Reading an antibody interface on a plasmid stabilization system protein

The binder, an antibody Fv, covers a patch of strands and adjoining loops on a plasmid stabilization system protein. This surface offers exposed backbone, hydrophobic side chains, several arginines and a run of aspartates. All structures and outcomes here are computed, not measured.

Target: MTYRIVWQPNATNAAVRFLRDDPAGLAAVYEAVDTLAKEPRPAQSVAYGPTARRLRVGDYRVLYVIDDDVIHILVTHLGRTP

Starting binder: VH: QVQLQESGAELVRPGASVKLSCKASGYTFTDHDMNWVKQRPGQGLEWIGNIDPSDGDTNYNQKFKDKATLTVDKSSNTAYIQLSSPTSEDSAVYYCTRYDKGKAYWGQGTTLTVSA VL: DIQLTQSPALMSASPGEKVTMTCSASSSVNNMYWYQQKPRSSPKPWIYLTSKLASGVPARFSGSGSGTSYSLTISSMEAEDAATYYCQQYSGITVTFGGGTKLELK

Predicted complex (target, then binder):
Amino acid sequence: MTYRIVWQPNATNAAVRFLRDDPAGLAAVYEAVDTLAKEPRPAQSVAYGPTARRLRVGDYRVLYVIDDDVIHILVTHLGRTP
Amino acid sequence: QVQLQESGAELVRPGASVKLSCKASGYTFTDHDMNWVKQRPGQGLEWIGNIDPSDGDTNYNQKFKDKATLTVDKSSNTAYIQLSSPTSEDSAVYYCTRYDKGKAYWGQGTTLTVSA
Amino acid sequence: DIQLTQSPALMSASPGEKVTMTCSASSSVNNMYWYQQKPRSSPKPWIYLTSKLASGVPARFSGSGSGTSYSLTISSMEAEDAATYYCQQYSGITVTFGGGTKLELK
Repeated sequence: MTYRIVWQPNATNAAVRFLRDDPAGLAAVYEAVDTLAKEPRPAQSVAYGPTARRLRVGDYRVLYVIDDDVIHILVTHLGRTP
Repeated sequence: QVQLQESGAELVRPGASVKLSCKASGYTFTDHDMNWVKQRPGQGLEWIGNIDPSDGDTNYNQKFKDKATLTVDKSSNTAYIQLSSPTSEDSAVYYCTRYDKGKAYWGQGTTLTVSA
Repeated sequence: DIQLTQSPALMSASPGEKVTMTCSASSSVNNMYWYQQKPRSSPKPWIYLTSKLASGVPARFSGSGSGTSYSLTISSMEAEDAATYYCQQYSGITVTFGGGTKLELK
């Protein structure tokens, strides 16, 4: 089963900003997020809401929402820890 | 099956620090944030904050930043909330809760009474 | 922090009436979640992902909305629907509840 991944504009904008100073880190983020398509609840993620999870990728945290009925993932936030 | 067992009711005097507990079972403790929610009698629900049990990282409602401290003990699968300098406004039921797959699991609630 | 304002704080409905309550967010959120709470009970999940009913929730309930404006609707009030309903959001780093709408049977 393959989930469709949609990036919310604010998460896309954050990714563009981080890409400027950390292209290798963002490449890892994109790869990890793409893996969610076939493994939506991987071990490096933690549930923080009923349909909401936080994925850890190095210093980055990706927030995303899973809809199992229509097989979608919405990436809602991308942040980096200090 | 998922269970969240909270500590028993507490009666404390103003200013006496108090620590409430929530023991988790039936799931991998480090896979889910633990949330704490306050409800005063006849009042609404207030999210206090959450803690990621895997690394101890916390997020707080701004209202509770100076009141509550969330911690975990991974060896006992237990989450804690410590309330500093309690006042009568801190008298409430305190719930621990975690979420997964469209569900919410709630502890039974701990009643805290702060009386002069 | 995203603030959630529920309206009305208190309402009454007779059996069979259509009930609509609202939840407004201080900034745009992706989805809204709703809980039902009866006295001396913990809140129960009621609506998730804005419009999906939690397990066991009667079909007379529906949810809708987007952006900053969301609602819960009961197409035909029943006595067992008397409860307090809370909205909740998970779109940011912090999690917030609305202040609740208490629905009473008239």

Numbering is sequential along each chain. Binder residues are marked heavy or light; all others are the target's. Each variant is compared with the parent sequence, the best design so far.

How does heavy S54R with light Y33R/K52L fare? Heavy Ser54 hydrogen-bonds to Arg56, light Tyr33 contacts Pro50 and Thr51, and light Lys52 pairs with Asp67 and Asp69.

Result: It is predicted to fare far worse, with no reliable binding pose. Placing arginine near Arg56 and removing salt bridges could both hurt, but the edits cannot be separated.

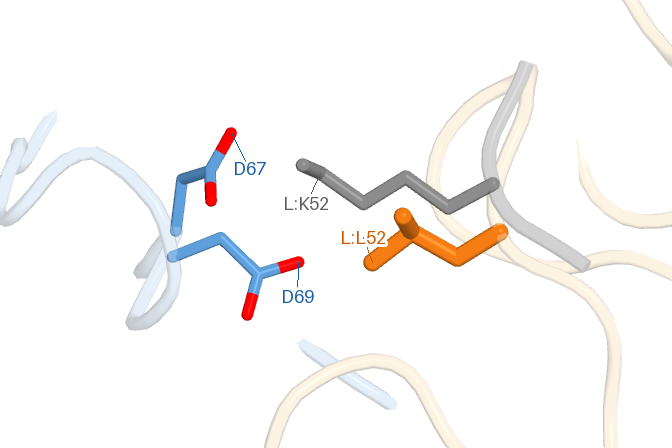
Light K52L, overlaid on the parent pose near Asp67 and Asp69, with the old side chain gray, the new orange and target residues blue. Here and below, any dashes link polar atoms that lie close in one sampled model; a bond that most other predictions lack is treated as absent in the text.

True or false: heavy Y99T with light Y90K/S91F weakens binding. Both tyrosines rest against Gly49 and Pro50, light Tyr90 also engages Tyr48, and light Ser91 grazes Thr76.

Result: True, predicted binding falls sharply, leaving no trustworthy pose. Stripping two rings from around Pro50 is a plausible cause.

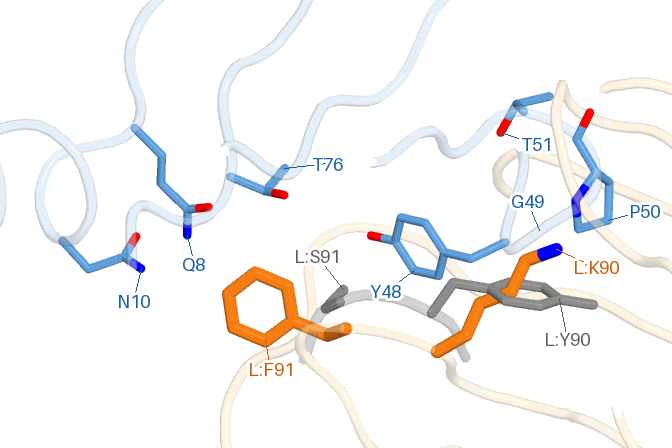
Light Y90K/S91F, overlaid on the parent pose near Tyr48, Gly49, Pro50 and Thr76.

Does heavy S54D/Y99V hold on as well as the parent sequence? The serine bonds to Arg56, and the tyrosine covers Gly49 and Pro50.

Result: No, it is predicted to hold less well. The aspartate forms a salt bridge with Arg56, but valine reaches only Pro50, and backbone hydrogen bonds to Pro50 and Tyr48 disappear. Losing the ring may outweigh the new charge pair.

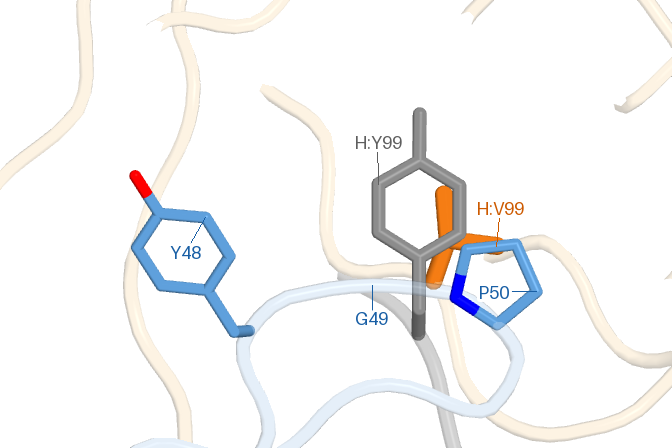
Heavy Y99V beside Tyr48, Gly49 and Pro50.

Does light K52G/S91G grip more tightly? The lysine pairs with Asp67 and Asp69, while the serine only brushes Thr76.

Result: Seemingly not; the predicted grip loosens greatly, and the pose is uncertain. Lost salt bridges are a likely cause, though glycines may also loosen the loops.

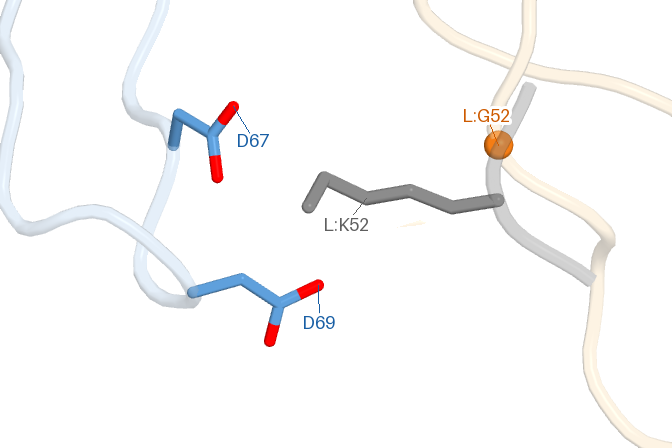
Light K52G beside Asp67 and Asp69.

Does light Y33I weaken the interaction? This CDR-L1 tyrosine lies against Pro50 and hydrogen-bonds to Thr51.

Result: Yes, the predicted interaction weakens. Isoleucine keeps the Pro50 contact, while light Tyr90 takes over bonding to Thr51 and leaves Gly49. The branched side chain may fit poorly here.

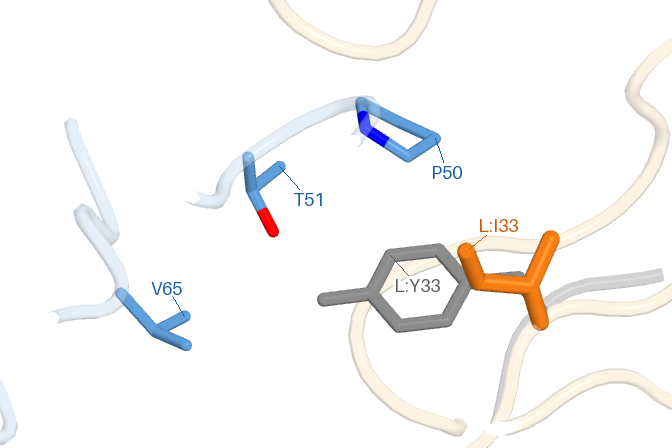
Light Y33I beside Pro50, Thr51 and Val65.

Is heavy T30W with light Y33A worth making? Heavy Thr30 skims Val46, and light Tyr33 contacts Pro50 and Thr51.

Result: Not for binding; little change is expected. Tryptophan hardly reaches Val46, alanine hardly reaches Pro50, and light Tyr90 again bonds to Thr51. Light Tyr33 therefore seems dispensable here, although the contacts do not explain why this pair outperforms isoleucine.

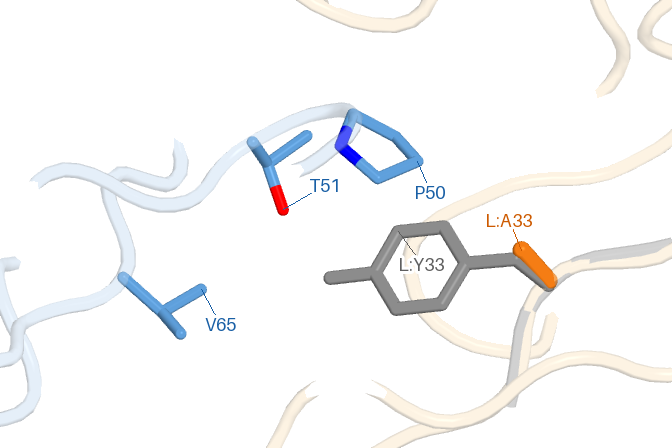
Light Y33A beside Pro50, Thr51 and Val65.

How does heavy D52E fare? This CDR-H2 aspartate touches Val46 and forms salt bridges with Arg54 and Arg56.

Result: It is predicted to fare about equally. Glutamate keeps all these contacts, though heavy Ser54 loses its bond to Arg56. The flexible arginines probably accommodate either acid.

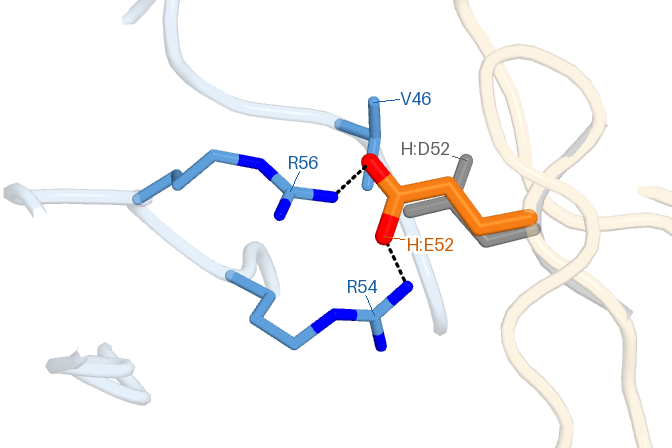
Heavy D52E beside Val46, Arg54 and Arg56.

True or false: light Y90F makes a weaker binder. This CDR-L3 tyrosine lies along Tyr48, Gly49 and Pro50, its backbone bonding to Tyr48.

Result: False, it is predicted to bind more strongly and becomes the parent sequence. Phenylalanine retains those contacts, while the heavy Ser54 bond to Arg56 lapses. The contacts show no obvious gain; perhaps removing the hydroxyl spares the cost of burying a polar group.

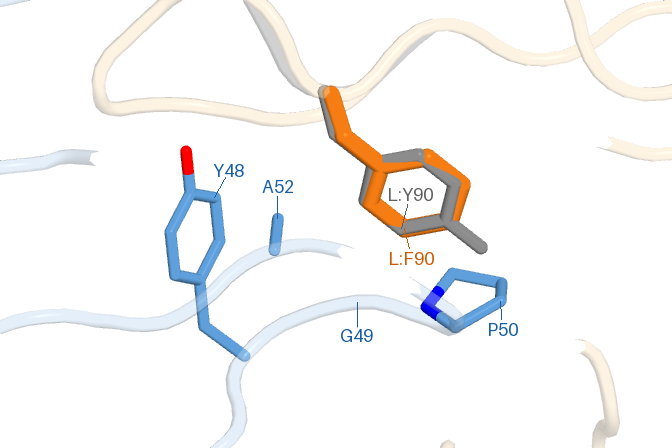
Light Y90F beside Tyr48, Gly49, Pro50 and Ala52.

Does heavy D100L/K101V hold on as well as before? In CDR-H3, the aspartate grazes Gly49 and Pro50, while the lysine lies against Arg41 and bonds backbone to backbone with Pro50.

Result: Yes, about as well, by prediction. Leucine scarcely touches Pro50, and valine settles against Thr51. Backbone bonds to Pro50 vanish as new hydrogen bonds reach Tyr48 and Gly49, so gains and losses may cancel.

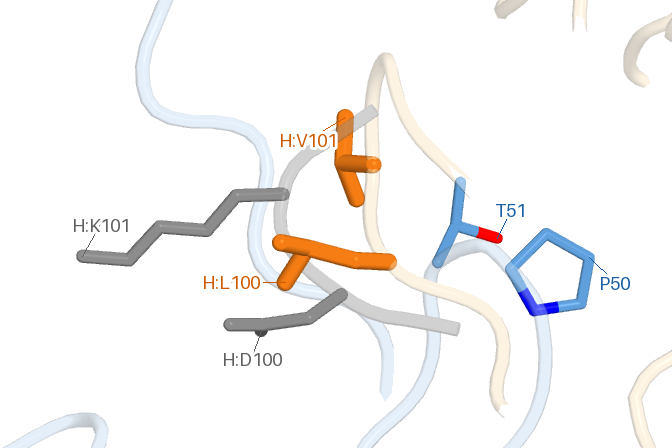
Heavy D100L/K101V near Pro50 and Thr51, with the old binder overlaid on the new pose.

Does light Y48F/L49I grip more tightly? Light Tyr48, a framework residue, touches Thr51, and light Leu49 touches Thr51 and Asp67.

Result: Seemingly not; its predicted grip loosens. Isoleucine keeps both contacts, but phenylalanine makes no lasting one. The hydroxyl may help reach Thr51, though the isoleucine could share the blame.

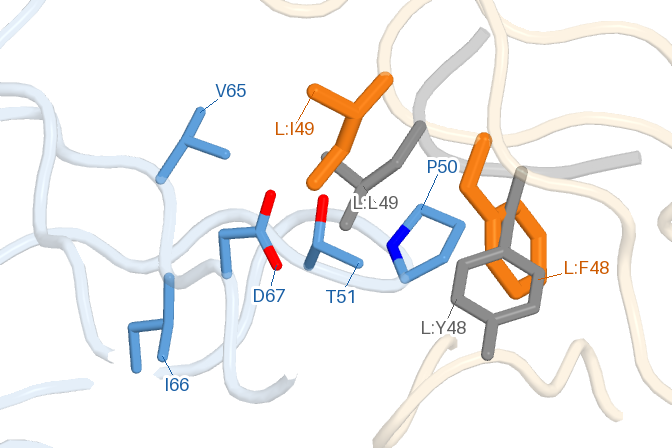
Light Y48F/L49I beside Pro50, Thr51 and Asp67.

Does heavy D33T/K101D weaken the interaction? Heavy Asp33 bonds to the Ala47 backbone, touches Tyr48 and pairs with Arg54, while heavy Lys101 sits against the likewise positive Arg41.

Result: No, the predicted interaction tightens, and both edits enter the parent sequence. Threonine adds Val46 packing and another hydrogen bond to the Ala47 backbone, and heavy Asp57 takes over pairing with Arg54. Heavy Asp101 forms a salt bridge with Arg41, replacing likely repulsion with attraction. Either edit could drive the gain.

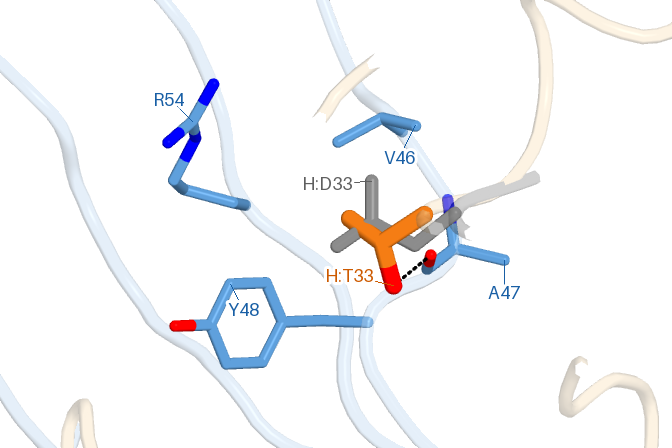
Heavy D33T beside Val46, Ala47, Tyr48 and Arg54.

Is heavy T33S/D55G with light I93T worth making? Heavy Thr33 engages Val46 through Tyr48, heavy Asp55 pairs with Arg61, and light Ile93 touches His77 and bonds to Tyr48 through its backbone.

Result: Probably not; binding is predicted to fall. Serine loses Val46 and the extra Ala47 bond, and glycine gives up the salt bridge, while light Thr93 keeps its predecessor's contacts. The heavy edits are thus the likelier causes.

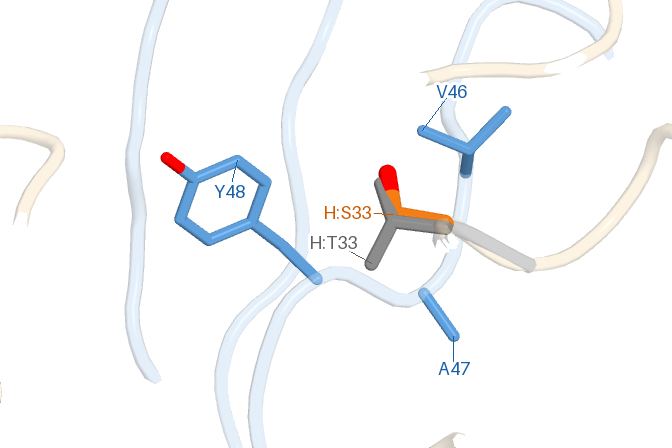
Heavy T33S beside Val46, Ala47 and Tyr48.

How does light Y33R/I93V fare? The tyrosine contacts Pro50 and Thr51, and the isoleucine contacts Tyr48 and His77.

Result: It is predicted to fare worse. The pose shifts, arginine only skims Pro50, and valine trades His77 for packing against Tyr48 and Leu63. Heavy Thr33 loses Val46 and heavy Asn50 loses Tyr48, so the disturbance apparently spreads across the interface.

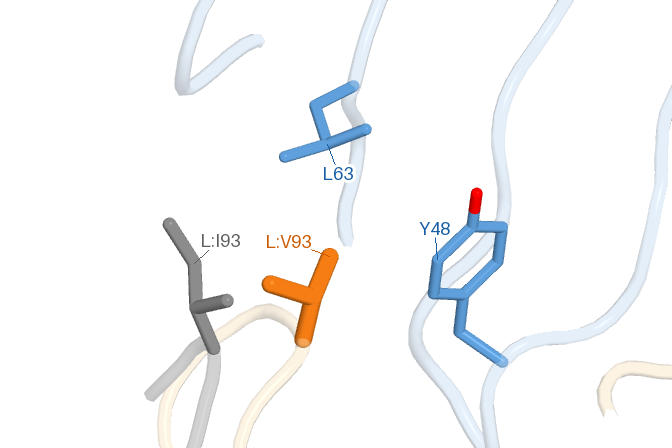
Light I93V near Tyr48 and Leu63, with the old binder overlaid on the new pose.

True or false: heavy G102A with light S91N/I93F weakens binding. Heavy Gly102 and light Ser91 make backbone hydrogen bonds to Pro50 and Thr76 respectively, and light Ile93 contacts Tyr48 and His77.

Result: False, predicted binding strengthens, and this variant becomes the parent sequence. Alanine and asparagine make little contact, whereas phenylalanine nestles among Tyr48, Arg54, Arg61, Leu63, His77 and Gly79. Filling this pocket is the likeliest explanation, although that edit is not tested alone.

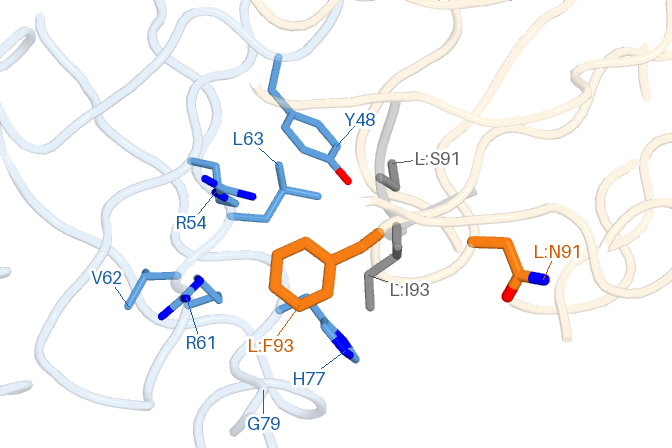
Light S91N/I93F beside Tyr48, Arg54, Arg61, Leu63, His77 and Gly79.

Does heavy D101S with light L49N hold on as well as before? Heavy Asp101 pairs with Arg41, bonds to the Thr51 backbone and lies near Asp68, while light Leu49 rests on Thr51 and Asp67.

Result: No, it is predicted to hold far less well. Serine bonds to the Pro50 backbone but loses the salt bridge, asparagine hardly meets Thr51, and light Asn30 releases Gln8. Losing charge pairing and packing together probably accounts for the drop.

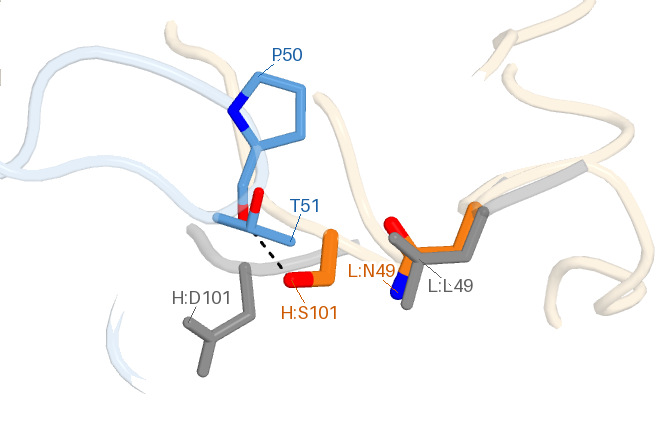
Heavy D101S and light L49N near Pro50 and Thr51, with the old binder overlaid on the new pose.

The best design carries heavy D33T/K101D/G102A and light Y90F/S91N/I93F. It is predicted to bind far better than the start, with a confidently modelled interface.

Final binder: VH: QVQLQESGAELVRPGASVKLSCKASGYTFTDHTMNWVKQRPGQGLEWIGNIDPSDGDTNYNQKFKDKATLTVDKSSNTAYIQLSSPTSEDSAVYYCTRYDDAKAYWGQGTTLTVSA VL: DIQLTQSPALMSASPGEKVTMTCSASSSVNNMYWYQQKPRSSPKPWIYLTSKLASGVPARFSGSGSGTSYSLTISSMEAEDAATYYCQQFNGFTVTFGGGTKLELK

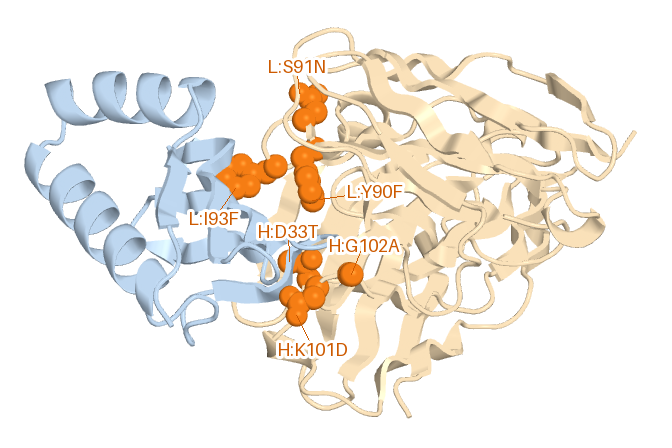
The final complex, with the target pale blue, the binder pale orange and side chains that differ from the start as orange spheres.

The predictions favor a binder that grips the stretch from Val46 to Thr51. Threonine at heavy 33 supplies packing and bonds to the target's backbone, while tyrosine at heavy 99 and phenylalanine at light 90 cover Gly49 and Pro50. A large aromatic at light 93 suits the pocket by Leu63 and His77, and light Tyr48 and Leu49 support Thr51.

Around this core, they favor complementary charges: acids at heavy 52, 55 and 57 facing Arg54, Arg56 and Arg61, aspartate at heavy 101 facing Arg41, and lysine at light 52 facing Asp67 and Asp69. They argue against shrinking heavy 99, neutralizing light 52, putting isoleucine or arginine at light 33, and adding positive charge near the target's arginines. Most of these preferences come from combined edits, so the individual assignments remain inferences.